The target is a DUF1499 domain-containing protein from the TACK group, possibly a single domain of it: MAYLRDEKEKLEIDFSLGKVWAAISKAVKELEWTIQEQNNSDYKLKIKTKPGFLAYSSIFHIEVNSVDENKTHMTVYAETPVTTITAMADFGRTRDRIDRFIEALAKQMNKEKNKQLTAQKNTDNKDKEHSHQ

The starting binder is a nanobody, numbered sequentially along its chain: QVQLVETGGGLVQAGGSLRLSCAASGNISRIIKMGWFRQAPGKQRELVAAISNDGSENYADSVKGRFTISRDNTKGSVYLQMNSLKPEDTAVYYCAAKALVSPHITRTYWGRGTQVTVSS

A model of the two together, with the target as the first chain:
């Protein structure tokens, strides 16, 4: 028999909606997870994680909403089928996958901050930075 | 992770006082703001009071001058002194903590709540 284990998470991120939206795709790629559905109009994603040994993939439903120009709310709803055989071994797996996603997202947001700083520097220095690359 | 446990709720007559306590445990070093929310039956959860790491306090208009939030940073505890209680203050009171997961990303943790009932 299979059951559905689920977890929900709400996060506040100190970046614009557009930056957060782009970082999600990069985080998913780094985790080697799969985007199954992407709605760019409503800012909704459906993501499938890698399976584990004797474990099903989780499905992540992600929504992002702008709070203001530099602040975004994200809701993560994750669900994982578990069997009677795997139920105890899968305890906490959905939460662990959420934590891994948050960590990967945070890494991408740090890269996005550095890219923003680099872009500002290039605008201030015009063409000198290109000659060094 | 962070766990929050509220104590100090109960039944009190209008005009009375209660002191709520919230103990935080777990990875509390990342907490940047703590506070109290309340929810009456059939209503949305609302902010009551919050205190940030820099000591800044924020209160709902309905409780200003009656409620005082305070914090013990060494223990990860937050307190709510509720004076001049009214029947309208009847609700489940939830402790909340906003904690950094990483630079620029926060998560809010919630306690189980404690019932406050103010009889007329």

All structures and outcomes here are computed predictions, not laboratory measurements.

Q: The reference, meaning the best design so far, is initially the starting nanobody. Its Ile105, in the CDR3 loop, packs against target Leu11, Ile13, Leu105 and Ala106. Is binding preserved in the I105Q variant?

A: No, predicted binding is greatly reduced, and the reference stands. The variant has no reliable placement on the target. A polar amide is probably ill suited to this hydrophobic patch between strand and helix.

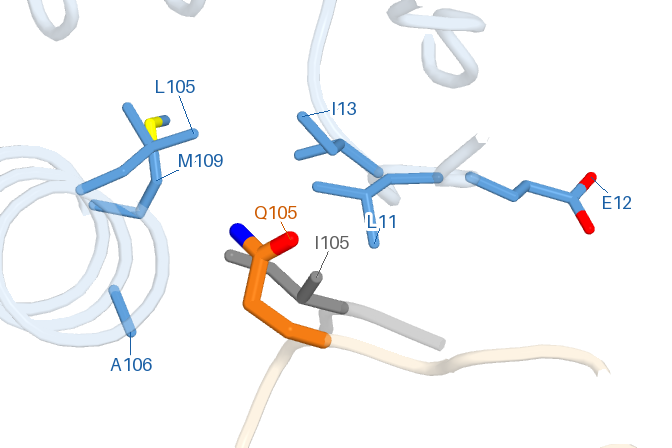
I105Q is overlaid on the reference pose near target Leu11, Ile13, Leu105 and Ala106, with the old side chain gray, the new one orange and target residues blue. Dashes in these pictures mark polar contacts in a single prediction; only those that persist from model to model count as bonds in the text.

Q: Would I105T, at the same hydrophobic contact, strengthen the binder's grip?

A: No, the predicted grip is much weaker, so Ile105 stays. Again no dependable pose emerges. Threonine keeps isoleucine's branching but is shorter and carries a hydroxyl, which likely makes it a poor filler here.

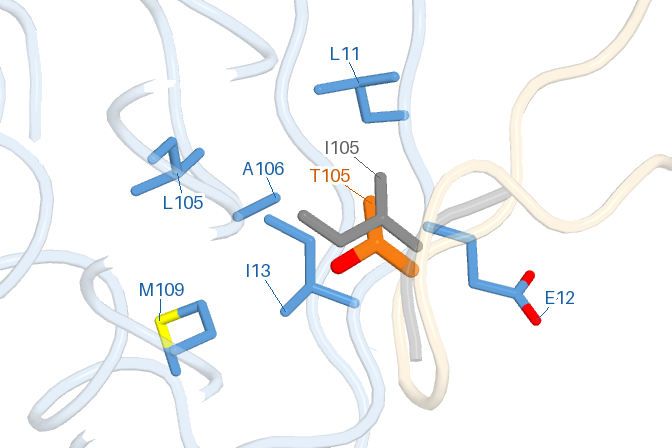
I105T is shown with target Leu11, Ile13, Leu105 and Ala106.

Q: Does I105V, which shortens that side chain by one carbon, gain or lose affinity relative to the reference?

A: It loses predicted affinity and is dropped. Valine keeps target Ile13 and Ala106 and picks up Met109, but misses Leu11 and Leu105. Being nonpolar seems insufficient without isoleucine's reach.

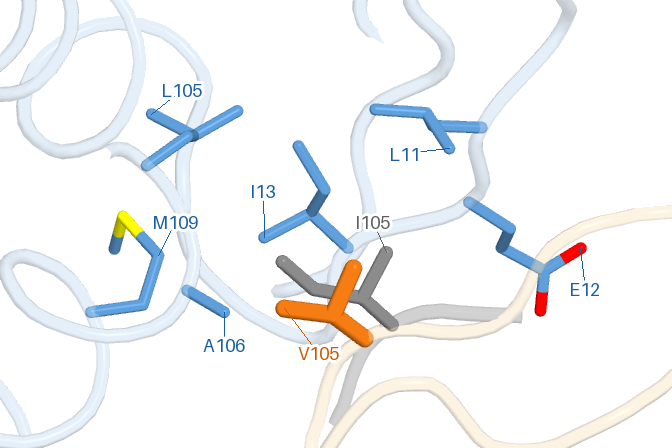
I105V is shown with target Leu11, Ile13, Leu105, Ala106 and Met109.

Q: Binder Arg107, also in CDR3, forms salt bridges with target Glu9 and Asp99 and lies near the like-charged Arg95. Would R107E change binding?

A: No, predicted binding is essentially the same, and Arg107 stays. The glutamate rests against target Glu9 and Leu11, despite sharing Glu9's charge, while binder Lys98 comes near target Lys71. Relief from Arg95 may offset the lost salt bridges, or those bridges may contribute little.

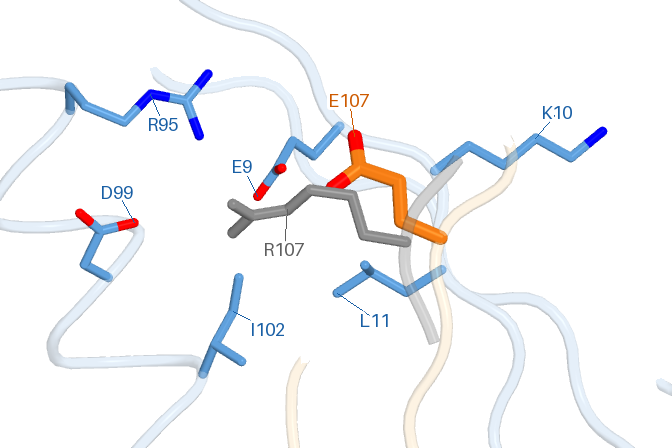
R107E is shown with target Glu9, Leu11, Arg95 and Asp99.

Q: Binder Ser102 grazes target Ala106, while Arg107 pairs with Glu9 and Asp99. Claim: a variant with both S102G and R107M binds about as well as the reference. True or false?

A: False; it is predicted to bind far worse, and neither mutation is kept. No convincing pose is found. Glycine may loosen the loop and methionine cannot form salt bridges, but their effects cannot be separated.

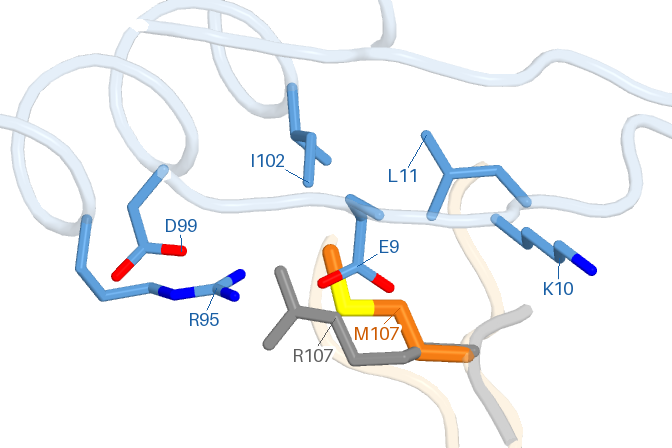
R107M is overlaid on the reference pose near target Glu9, Arg95 and Asp99.

Q: Binder Thr106 makes a backbone-to-backbone hydrogen bond with target Glu12. Does T106D reduce the binder's hold?

A: Yes, the predicted hold is much reduced, and the reference is unchanged. The variant cannot be placed with confidence. Aspartate would put a negative charge beside Glu12, and it generally disfavors strand-like pairing; either could matter.

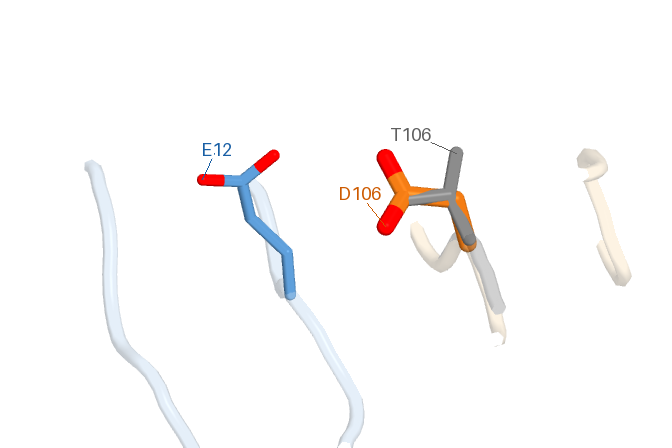
T106D is shown with target Glu12.

Q: Is binding preserved when T106S removes a methyl group from that same partner of target Glu12?

A: It is preserved and improved in the prediction, making this variant the reference. Serine keeps the same backbone hydrogen bond, so the contacts do not explain the gain. A slimmer hydroxyl-bearing side chain may simply fit more comfortably.

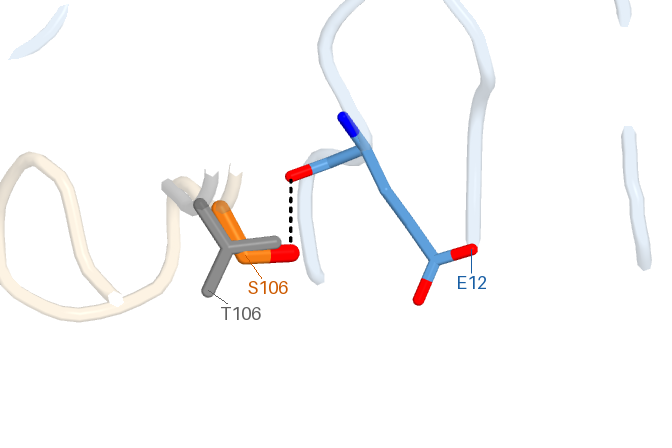
T106S is shown with target Glu12.

Q: In the new reference, binder Val101 only brushes target Leu11 and Ile102. Would V101I strengthen the grip?

A: Yes, it strengthens predicted binding and joins T106S in the reference. Isoleucine packs against target Leu11, and binder Arg107 shifts its packing from Glu9 to Leu11. The extra carbon probably closes a gap over this nonpolar strand residue.

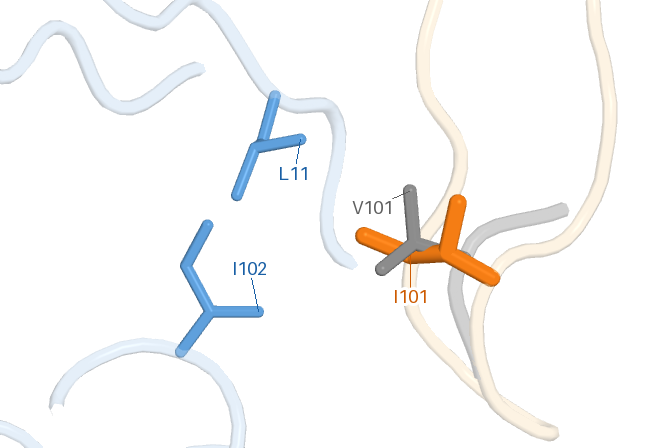
V101I is shown with target Leu11 and Ile102.

Q: Binder Ser106 pairs through its backbone with target Glu12. Does the S106I variant gain or lose affinity?

A: It loses a great deal of predicted affinity, so serine stays. Isoleucine keeps the hydrogen bond and packs against Glu12, and binder Arg107 gains a salt bridge with target Asp99. However, binder Ile101 loses target Leu11, suggesting that the added bulk displaces the loop.

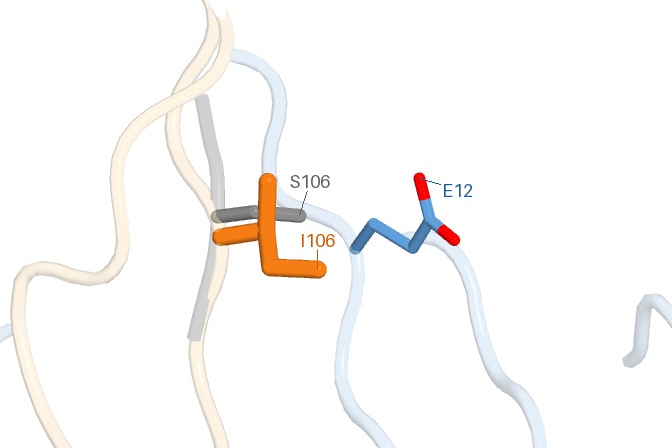
S106I is shown with target Glu12.

Q: Binder Ile105 still sits against target Leu11, Ile13, Leu105 and Ala106. Would I105L make the binder bind any differently?

A: Yes, much more weakly in the model, and it is discarded. Like valine, leucine touches target Ile13, Ala106 and Met109 but loses Leu11 and Leu105. Binder Lys98 also approaches the like-charged target Lys71. Since leucine matches isoleucine in size, shape appears to matter too.

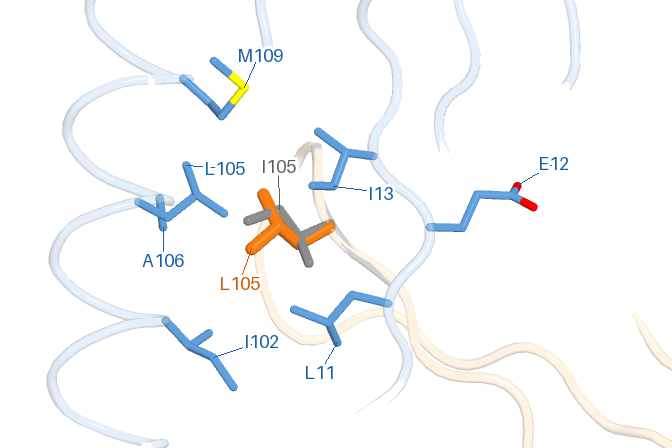
I105L is shown with target Leu11, Ile13, Leu105, Ala106 and Met109.

Q: Binder Ser102 hardly meets target Ala106. Binder His104 makes a backbone hydrogen bond with target Asp14 and packs against Phe15, Met109 and Lys113. Claim: a variant with S102W and H104Y binds about as well as the reference. True or false?

A: False; it is predicted to bind better, and both mutations enter the reference. Tryptophan lies against Glu103 and Ala106 on the target's helix. Tyrosine keeps Asp14, Phe15 and Lys113 but not Met109, and binder Ile105 loses target Leu105. Broader aromatic coverage plausibly helps, though neither mutation can be credited alone.

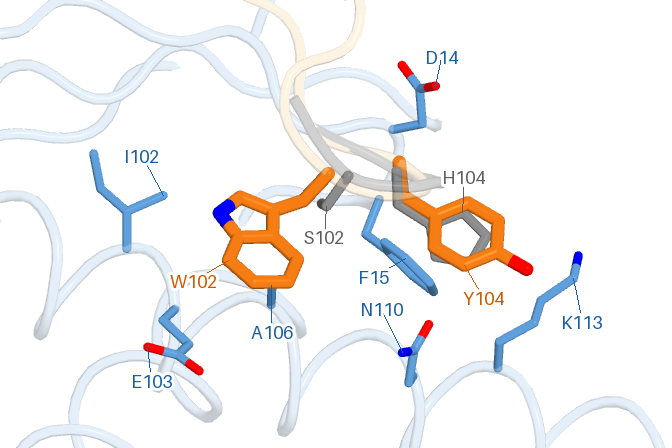
S102W and H104Y are shown with target Asp14, Phe15, Glu103, Ala106 and Lys113.

Q: Binder Arg107 now forms a salt bridge with target Glu9, packs against Leu11 and remains near Arg95. Does R107N reduce the hold?

A: Yes, the predicted hold is greatly reduced, and arginine is retained. Asparagine hydrogen-bonds to Glu9 and still touches Leu11, while binder Lys98 nears target Lys71. Charge loss alone is an unconvincing explanation, because glutamate is tolerated in the starting design. The contacts leave this difference unresolved.

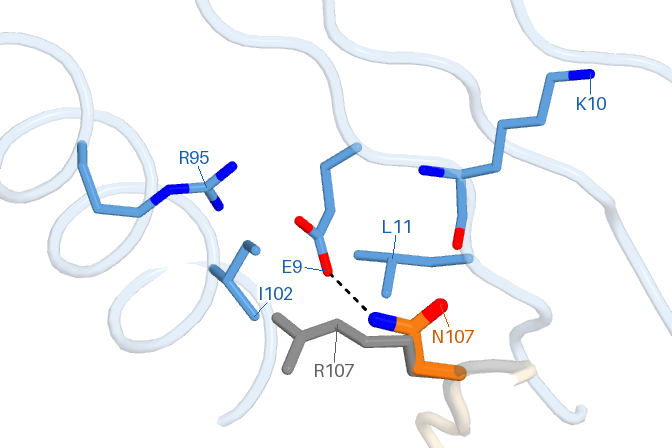
R107N is shown with target Glu9, Leu11 and Arg95.

Q: Binder Tyr104 contacts target Asp14, Phe15 and Lys113, and Ser106 pairs with Glu12. Is binding preserved with Y104F and S106N together?

A: No, predicted binding is reduced, and both are set aside. Phenylalanine adds contacts with target Met109 and Asn110, asparagine adds hydrogen bonds to Glu12 and Asp14, and binder Ile105 gains target Ile102 and Leu105. Yet binder Ile101 loses target Leu11, as with S106I. That loss may outweigh the additions, but either mutation could be responsible.

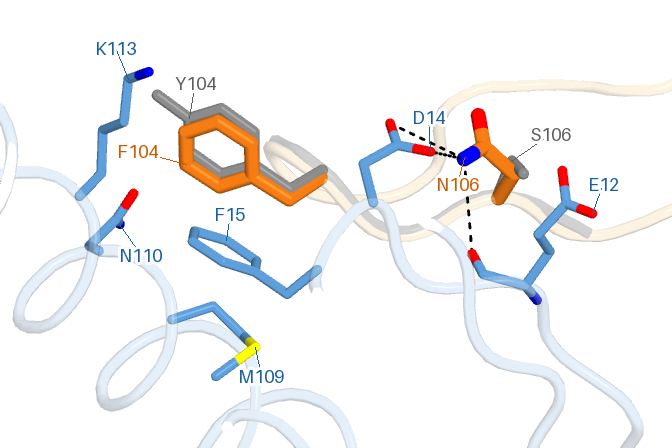
Y104F and S106N are shown with target Glu12, Asp14, Phe15, Met109, Asn110 and Lys113.

Q: Would S106A, which removes the hydroxyl from the binder residue paired with target Glu12, strengthen the grip?

A: No, it weakens the predicted grip, and Ser106 remains. The backbone hydrogen bond survives, so the contacts offer no explanation. Smallness alone seems insufficient; the hydroxyl may support the loop's shape or its hydration.

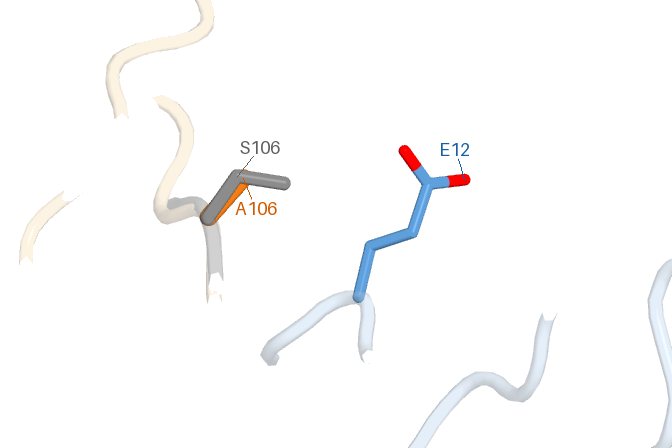
S106A is shown with target Glu12.

Q: Binder Tyr104 bonds through its backbone to target Asp14 and rests against Phe15 and Lys113. Does the Y104I variant gain or lose affinity?

A: It loses predicted affinity and is not adopted. Isoleucine keeps Asp14 and Phe15 but trades Lys113 for Met109. A flat ring probably spans this surface better than a short, branched chain.

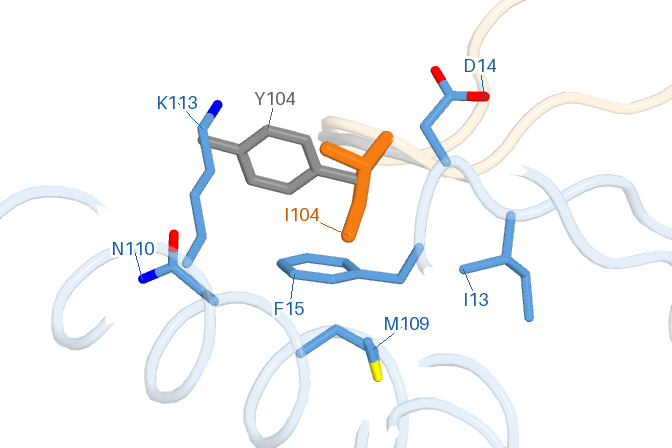
Y104I is shown with target Asp14, Phe15, Met109 and Lys113.

The best design carries V101I, S102W, H104Y and T106S. It has a confidently modelled interface and is predicted to bind far better than the starting nanobody: QVQLVETGGGLVQAGGSLRLSCAASGNISRIIKMGWFRQAPGKQRELVAAISNDGSENYADSVKGRFTISRDNTKGSVYLQMNSLKPEDTAVYYCAAKALIWPYISRTYWGRGTQVTVSS

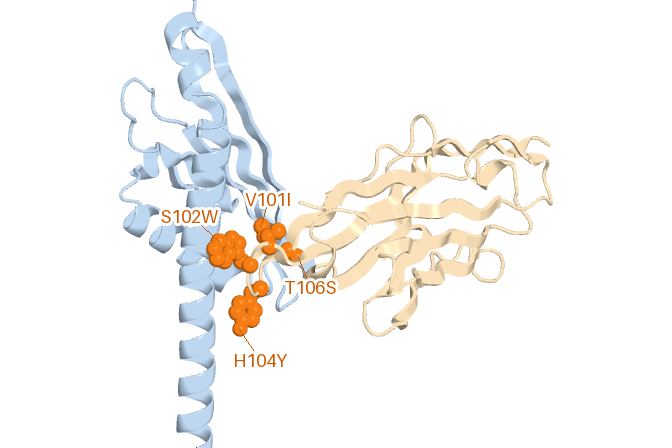
The final complex shows the target in pale blue, the binder in pale orange and the mutated side chains as orange spheres.

Against this target, the predictions favor a CDR3 whose backbone pairs with target Glu12 and Asp14 while its side chains cover the neighboring strand and helix. Binder position 105 needs isoleucine against target Leu11, Ile13 and Ala106; polar, shorter and differently branched replacements all fare worse. Binder position 106 does best with serine, and bulk or negative charge there is especially costly. Isoleucine at binder position 101 adds packing on target Leu11.

The predictions also favor binder Trp102 and Tyr104 as a pair, covering target Glu103, Ala106, Phe15 and Lys113, with isoleucine a poorer choice at 104. Binder Lys98 and Arg107 form salt bridges with target Glu12 and Glu9, respectively, although Lys98 is untested and a positive charge at 107 is not shown to be essential. Asparagine at 107 is best avoided, as are mutations that add contacts while giving up packing on target Leu11.